The target is a carbohydrate binding protein from Roseimicrobium, possibly a single domain of it.

Target sequence: MKPLNFSSTLCRCILVSAMAVAPLHAGDILGRFSCHDIAQVKTSISIDKETTADGNGSIKVEAAHNAVVTVADQKNLSVSKDNTLWCTVKVKCSGVKQRAYLEMWCEVADGKRAFSKGLEQLLLGDSDWKEIRLPMMINGDFTVNRALVNVVIEGPGTVWVDQISFAKAKGLSAVYVPES

Starting minibinder sequence: LKLRVLRVIFLNDDDDDDDDDDDDDDYVIRLDDDDDDLDDIDLKLKNIGLSDRNRRIIIEGLRDIEDDADRDVIVIIGNGGFLNFIEEIVDDE

Computed backbone of the complex, before any changes:
Amino acid sequence: MKPLNFSSTLCRCILVSAMAVAPLHAGDILGRFSCHDIAQVKTSISIDKETTADGNGSIKVEAAHNAVVTVADQKNLSVSKDNTLWCTVKVKCSGVKQRAYLEMWCEVADGKRAFSKGLEQLLLGDSDWKEIRLPMMINGDFTVNRALVNVVIEGPGTVWVDQISFAKAKGLSAVYVPES
Amino acid sequence: LKLRVLRVIFLNDDDDDDDDDDDDDDYVIRLDDDDDDLDDIDLKLKNIGLSDRNRRIIIEGLRDIEDDADRDVIVIIGNGGFLNFIEEIVDDE
């Protein structure tokens, strides 16, 4: 369990490992590959206690080839029309040869599906820790009940994620302003 | 690709929601069998004035749409260039 800061600014502080956070949290981590006796390892997922944005460990995703790895699964959301669900993630990468990015897939009642691909925030090569935000701007009459965050690596490459959080913002005009 | 309708909605950065949404930044593109590849969609997006960046992101997102049923897709373009996609499977009946 990753320790969480539950101060008033913590509605977005959801962290990894077998994490659970209410009202917002990073959900179940995809399973870990302990692959000493298995030659199927093309992608490994681990907790990296040394490479971390907040000192509490990060999810490390290493891909030898292309990989899509779910790193957060937030259930029990209730974000409806005229609001924006924001996911905020600290990311770091190393050796990304083609590109990597985050995406958020949202479940909606009645089988509708929504997604935000962070293609405006691509990772390449090596980076230090930076913040990526993924929105779901709900302009229609539906409710987001669940959100999954994936790390996509067009590999090879390594991506770390830390401090995954979900927050609701009023309005559809809430906008992450990119750094200049 | 079994996309029937692609709707593109630009949100502005005015945080006052003072009015109804007769916004001219709501574009509807209807597709049929003749218009079902991504190059045709890209051209239609260019013709309504989307930037190269936004068209690229939209086309990349559409590649993830499954082709097992007809779908409508709404693309929301917010200030700062963030996009999200909302898809709905369309039943003929």

All structures and outcomes here are computed predictions, plausible but not measured.

## Step 1: positions 82 and 87

Binder strand 4 takes F to S at position 82 and E to A at position 87. F82 rests against target W86 and P135, while E87 meets target R113 through packing, a salt bridge and a backbone hydrogen bond. The variant ranks far lower than the parent, the best design so far, and has no reliable pose. Losing the ring, the charge or both may be responsible.

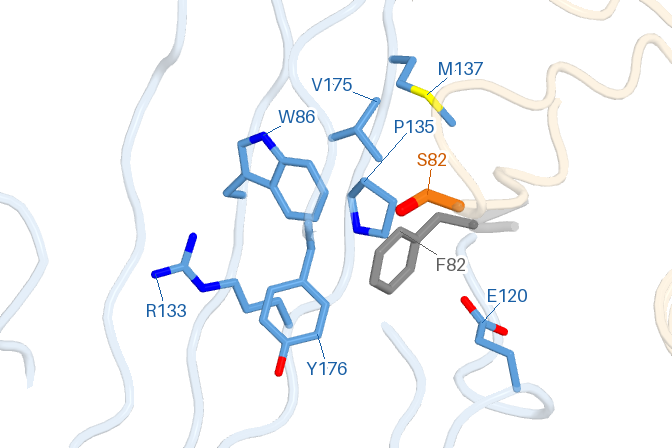
F to S at position 82, overlaid on the parent's pose near target W86 and P135, with the old side chain gray, the new one orange and target residues blue. The close-ups each come from a single predicted structure, whose polar contacts are dashed; the text follows the consensus of the predictions, so the two can differ.

## Step 2: positions 79 and 83

The substitutions are N to L at position 79, a loop residue grazing target V175, and L to G at position 83, whose backbone hydrogen-bonds to target S116. The pair is computed to be strongly unfavorable. The binder cannot be placed with confidence; glycine may loosen strand 4, though its effect is not isolated.

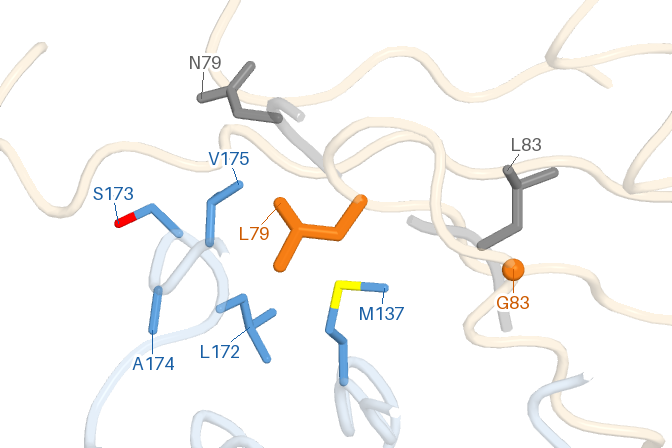
N to L at position 79 and L to G at position 83, overlaid on the parent's pose near target M137 and V175.

## Step 3: position 87

E to P at position 87 replaces the partner of target R113. The design ranks lower. Proline touches target K112, R113 and A114 but forms neither the salt bridge nor, lacking an amide hydrogen, the backbone bond. These losses probably matter, although contacts also shift elsewhere.

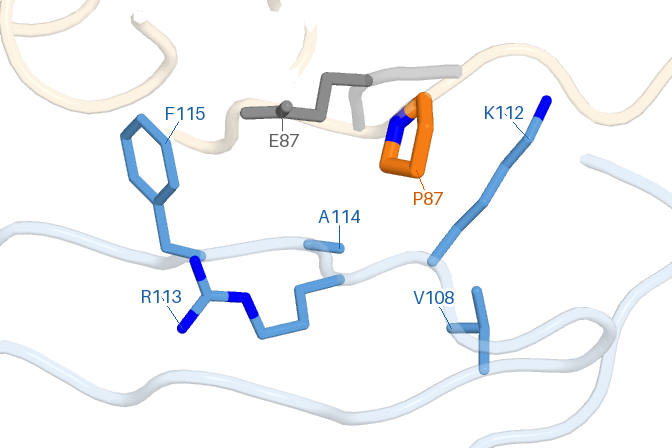
E to P at position 87, beside target K112, R113 and A114.

## Step 4: position 83

L to I at position 83 alters the strand 4 residue whose backbone bonds to target S116. This ranks higher and becomes the parent. The backbone now bonds to target E120 instead. Isoleucine branches at its beta carbon and favors extended conformations, so it may seat the strand better.

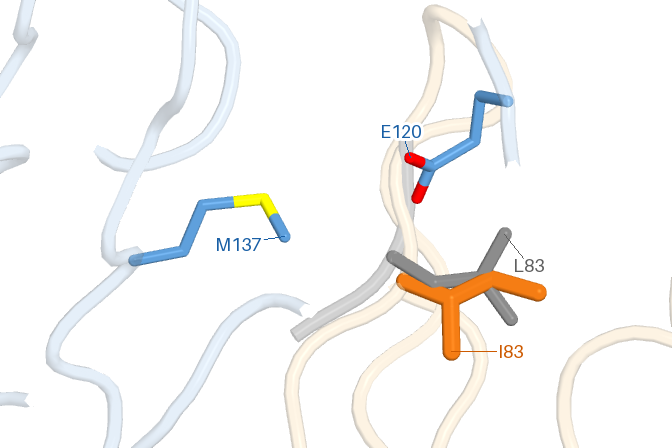
L to I at position 83, with target E120 and M137.

## Step 5: positions 11 and 76

L to F at position 11 accompanies I to R at position 76. Binder loop residue L11 lies against target M137 and L172, and I76, in strand 3, against target M137 and N139. The result ranks far lower, with no dependable pose. Extra bulk or charge may fit poorly around the nonpolar M137.

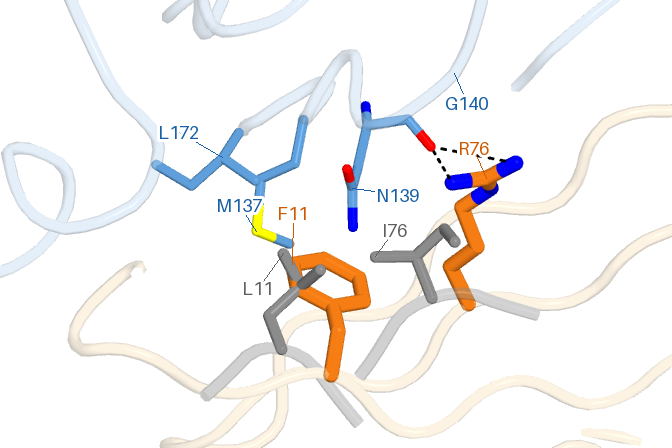
L to F at position 11 and I to R at position 76, near target M137, N139 and L172.

## Step 6: positions 65 and 76

I to W at position 65 changes a loop residue touching target F115, alongside I to R at position 76, next to target M137 and N139. This is computed to be highly unfavorable, and the placement is uncertain. The arginine shared with step 5 is a suspect, but it is never tested alone.

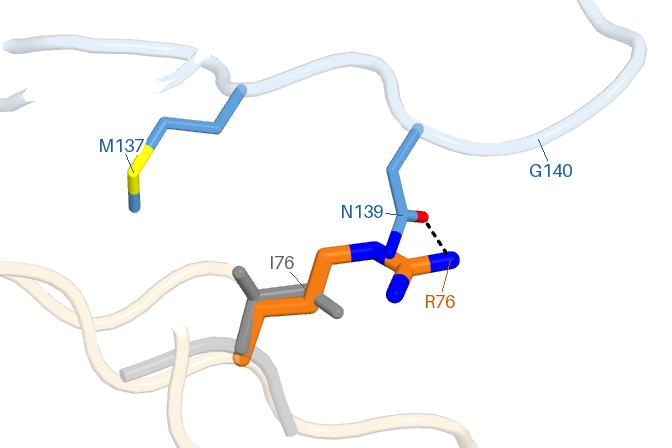
I to R at position 76, with target M137 and N139.

## Step 7: positions 53 and 79

R to H at position 53 is paired with N to T at position 79. R53, in binder helix 2, leans on target E120, and N79 brushes target S173. The ranking is essentially unchanged, and the parent stays. H53 has no persistent contact and T79 still brushes S173, suggesting that neither original side chain is essential.

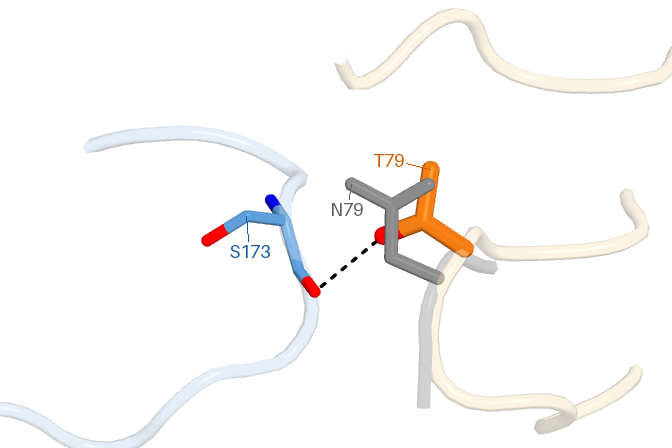
N to T at position 79, beside target S173.

## Step 8: positions 79 and 83

Next come N to P at position 79, which grazes target S173, and I to V at position 83, whose backbone bonds to target E120. The pair is computed to be about neutral and is not kept. P79 settles against target S173 and A174, and V83 retains the bond. Valine is also beta-branched, consistent with the reading of step 4.

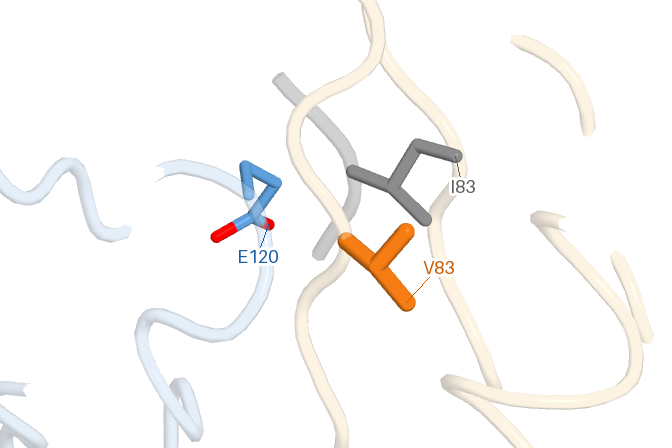
I to V at position 83, with target E120.

## Step 9: position 18

D to N at position 18 removes a charge from a binder loop residue with no lasting target contact. It ranks about level with the parent, which is retained. N18 makes no lasting contact either, which probably explains the indifference.

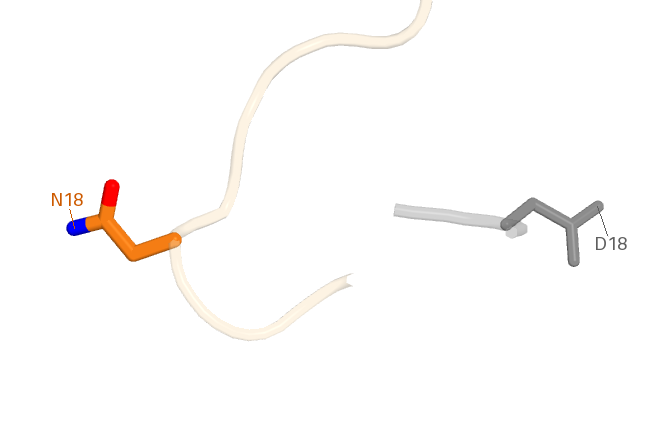
D to N at position 18, with the parent overlaid on the new pose and no target residue nearby.

## Step 10: positions 85 and 87

Strand 4 takes F to M at position 85 and E to N at position 87. F85 pairs backbones with target F115 and lies against it; E87 does likewise with target R113, adding a salt bridge. The variant ranks much lower. Both backbone pairings survive, M85 still touches F115, and N87 adds a bond to the R113 backbone. Strand pairing therefore seems insufficient, and the missing ring, salt bridge or both probably count.

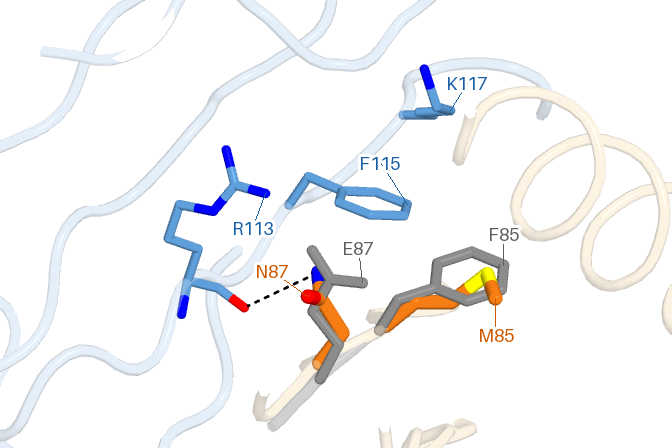
F to M at position 85 and E to N at position 87, with target R113 and F115.

## Step 11: positions 82 and 84

F to Y at position 82 comes with N to Y at position 84. F82 contacts target W86, E120 and P135. N84 hydrogen-bonds to the target backbone at P135 and M137 and nestles against M136 and M137. The combination is computed to be very unfavorable and yields no trustworthy pose. Tyrosine may be too large to reproduce asparagine's bonds, though the added hydroxyl at 82 could also contribute.

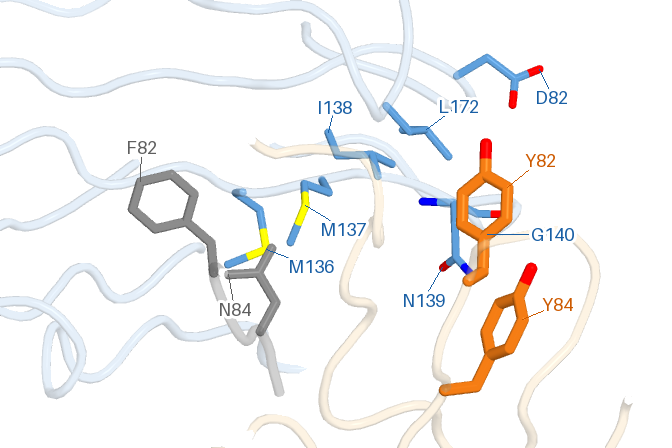
F to Y at position 82 and N to Y at position 84, overlaid on the parent's pose near target M136 and M137.

## Step 12: positions 9 and 64

This step makes I to L at position 9, in strand 1, and D to E at position 64, in helix 2. I9 skims target N139, while D64 forms a salt bridge with target K117 near the like-charged target E103. The design ranks higher and becomes the parent. L9 still only skims N139. E64 keeps the bridge, remains near E103 and adds packing against target W105 and F115, while binder E87 loses its packing against target R113. Glutamate's longer reach is the likelier cause, though the substitutions are not separated.

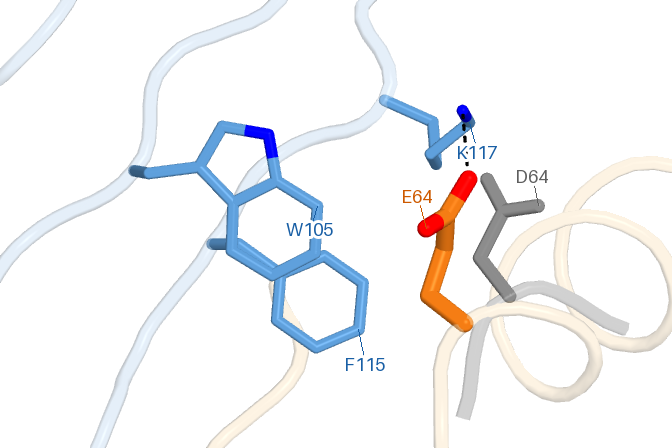
D to E at position 64, among target W105, F115 and K117.

## Step 13: position 18

D to N at position 18, still without a stable target contact, is repeated on the new parent. The ranking hardly moves, and the substitution is dropped. Asparagine again finds no steady partner, so this charge appears unimportant.

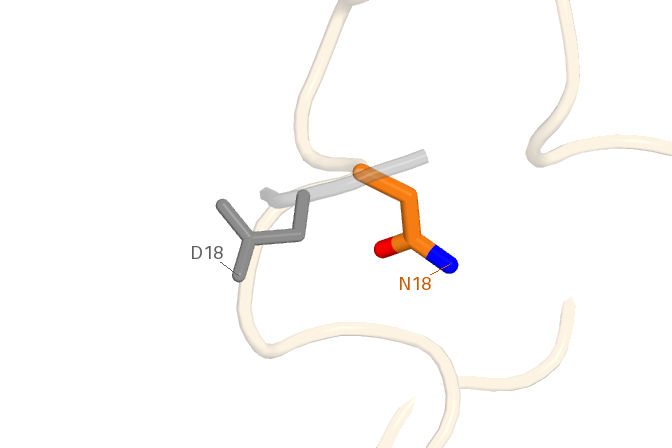
D to N at position 18, with the parent overlaid on the new pose and no target residue close enough to draw.

## Step 14: positions 71 and 87

R to Y at position 71, in strand 3, joins E to A at position 87. R71 places a positive charge near target R113, the salt-bridge partner of E87. Together they are computed to be unfavorable. Y71 only grazes R113, and A87 keeps just the backbone bond. Losing the bridge plausibly outweighs any relief from repulsion.

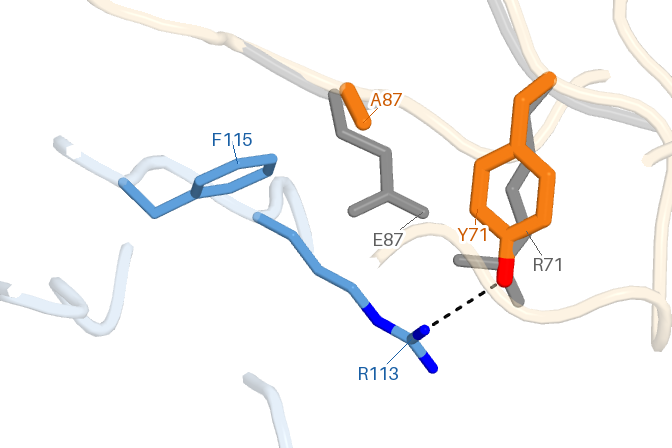
R to Y at position 71 and E to A at position 87, with target R113 and F115.

## Step 15: positions 53 and 64

Helix 2 takes R to G at position 53, which lightly touches target E120, and E to Q at position 64, which bridges to target K117 and contacts W105 and F115. This ranks far lower. G53 has no steady contact, and Q64 loses F115 and trades the salt bridge for a hydrogen bond. The lost charge may be costly, and glycine may also destabilize the helix.

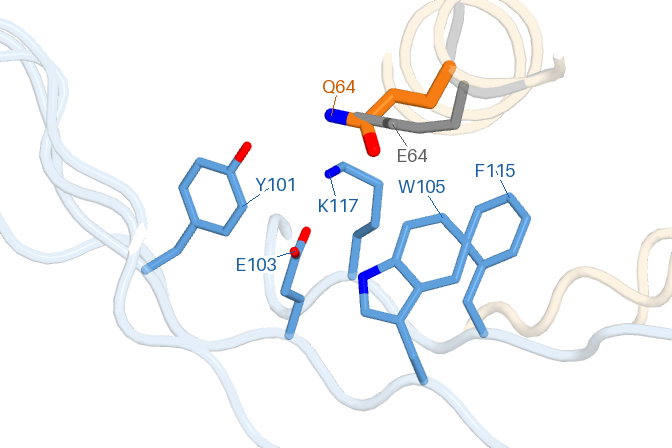
E to Q at position 64, with target E103, W105, F115 and K117.

## The resulting design

The best design comes from step 12 and ranks far higher than the start, with a confidently predicted interface. It carries I to L at position 9, D to E at position 64 and L to I at position 83.

Final sequence: LKLRVLRVLFLNDDDDDDDDDDDDDDYVIRLDDDDDDLDDIDLKLKNIGLSDRNRRIIIEGLREIEDDADRDVIVIIGNGGFINFIEEIVDDE

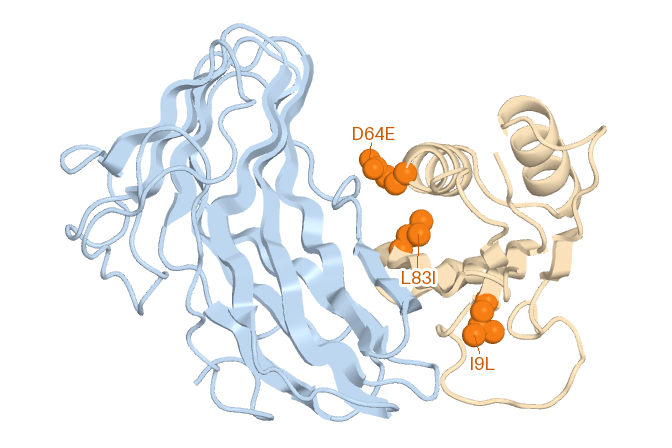
The whole final complex, with the target pale blue, the binder pale orange and side chains that differ from the start as orange spheres.

The predictions favor a binder whose strand 4 pairs with the target backbone at R113 and F115. Along that strand they favor a beta-branched residue at 83 and glutamate at 87, facing target R113. The best design also keeps phenylalanines at 82 and 85 and a small hydrogen-bonding amide at 84. Elsewhere, it uses a long acidic side chain at 64 to reach target K117, W105 and F115, and aliphatic residues at 11, 65 and 76 to cover target M137 and F115. Apart from 83 and 87, these preferences rest on paired substitutions.

Binder positions 18 and 79 tolerate some variation, and 53 accepts histidine. The predictions argue against proline at 87 and, less directly, against removing the negative charge at 64 or 87, placing glycine in the contacting helix or strand, or crowding target M137 with bulky or charged side chains.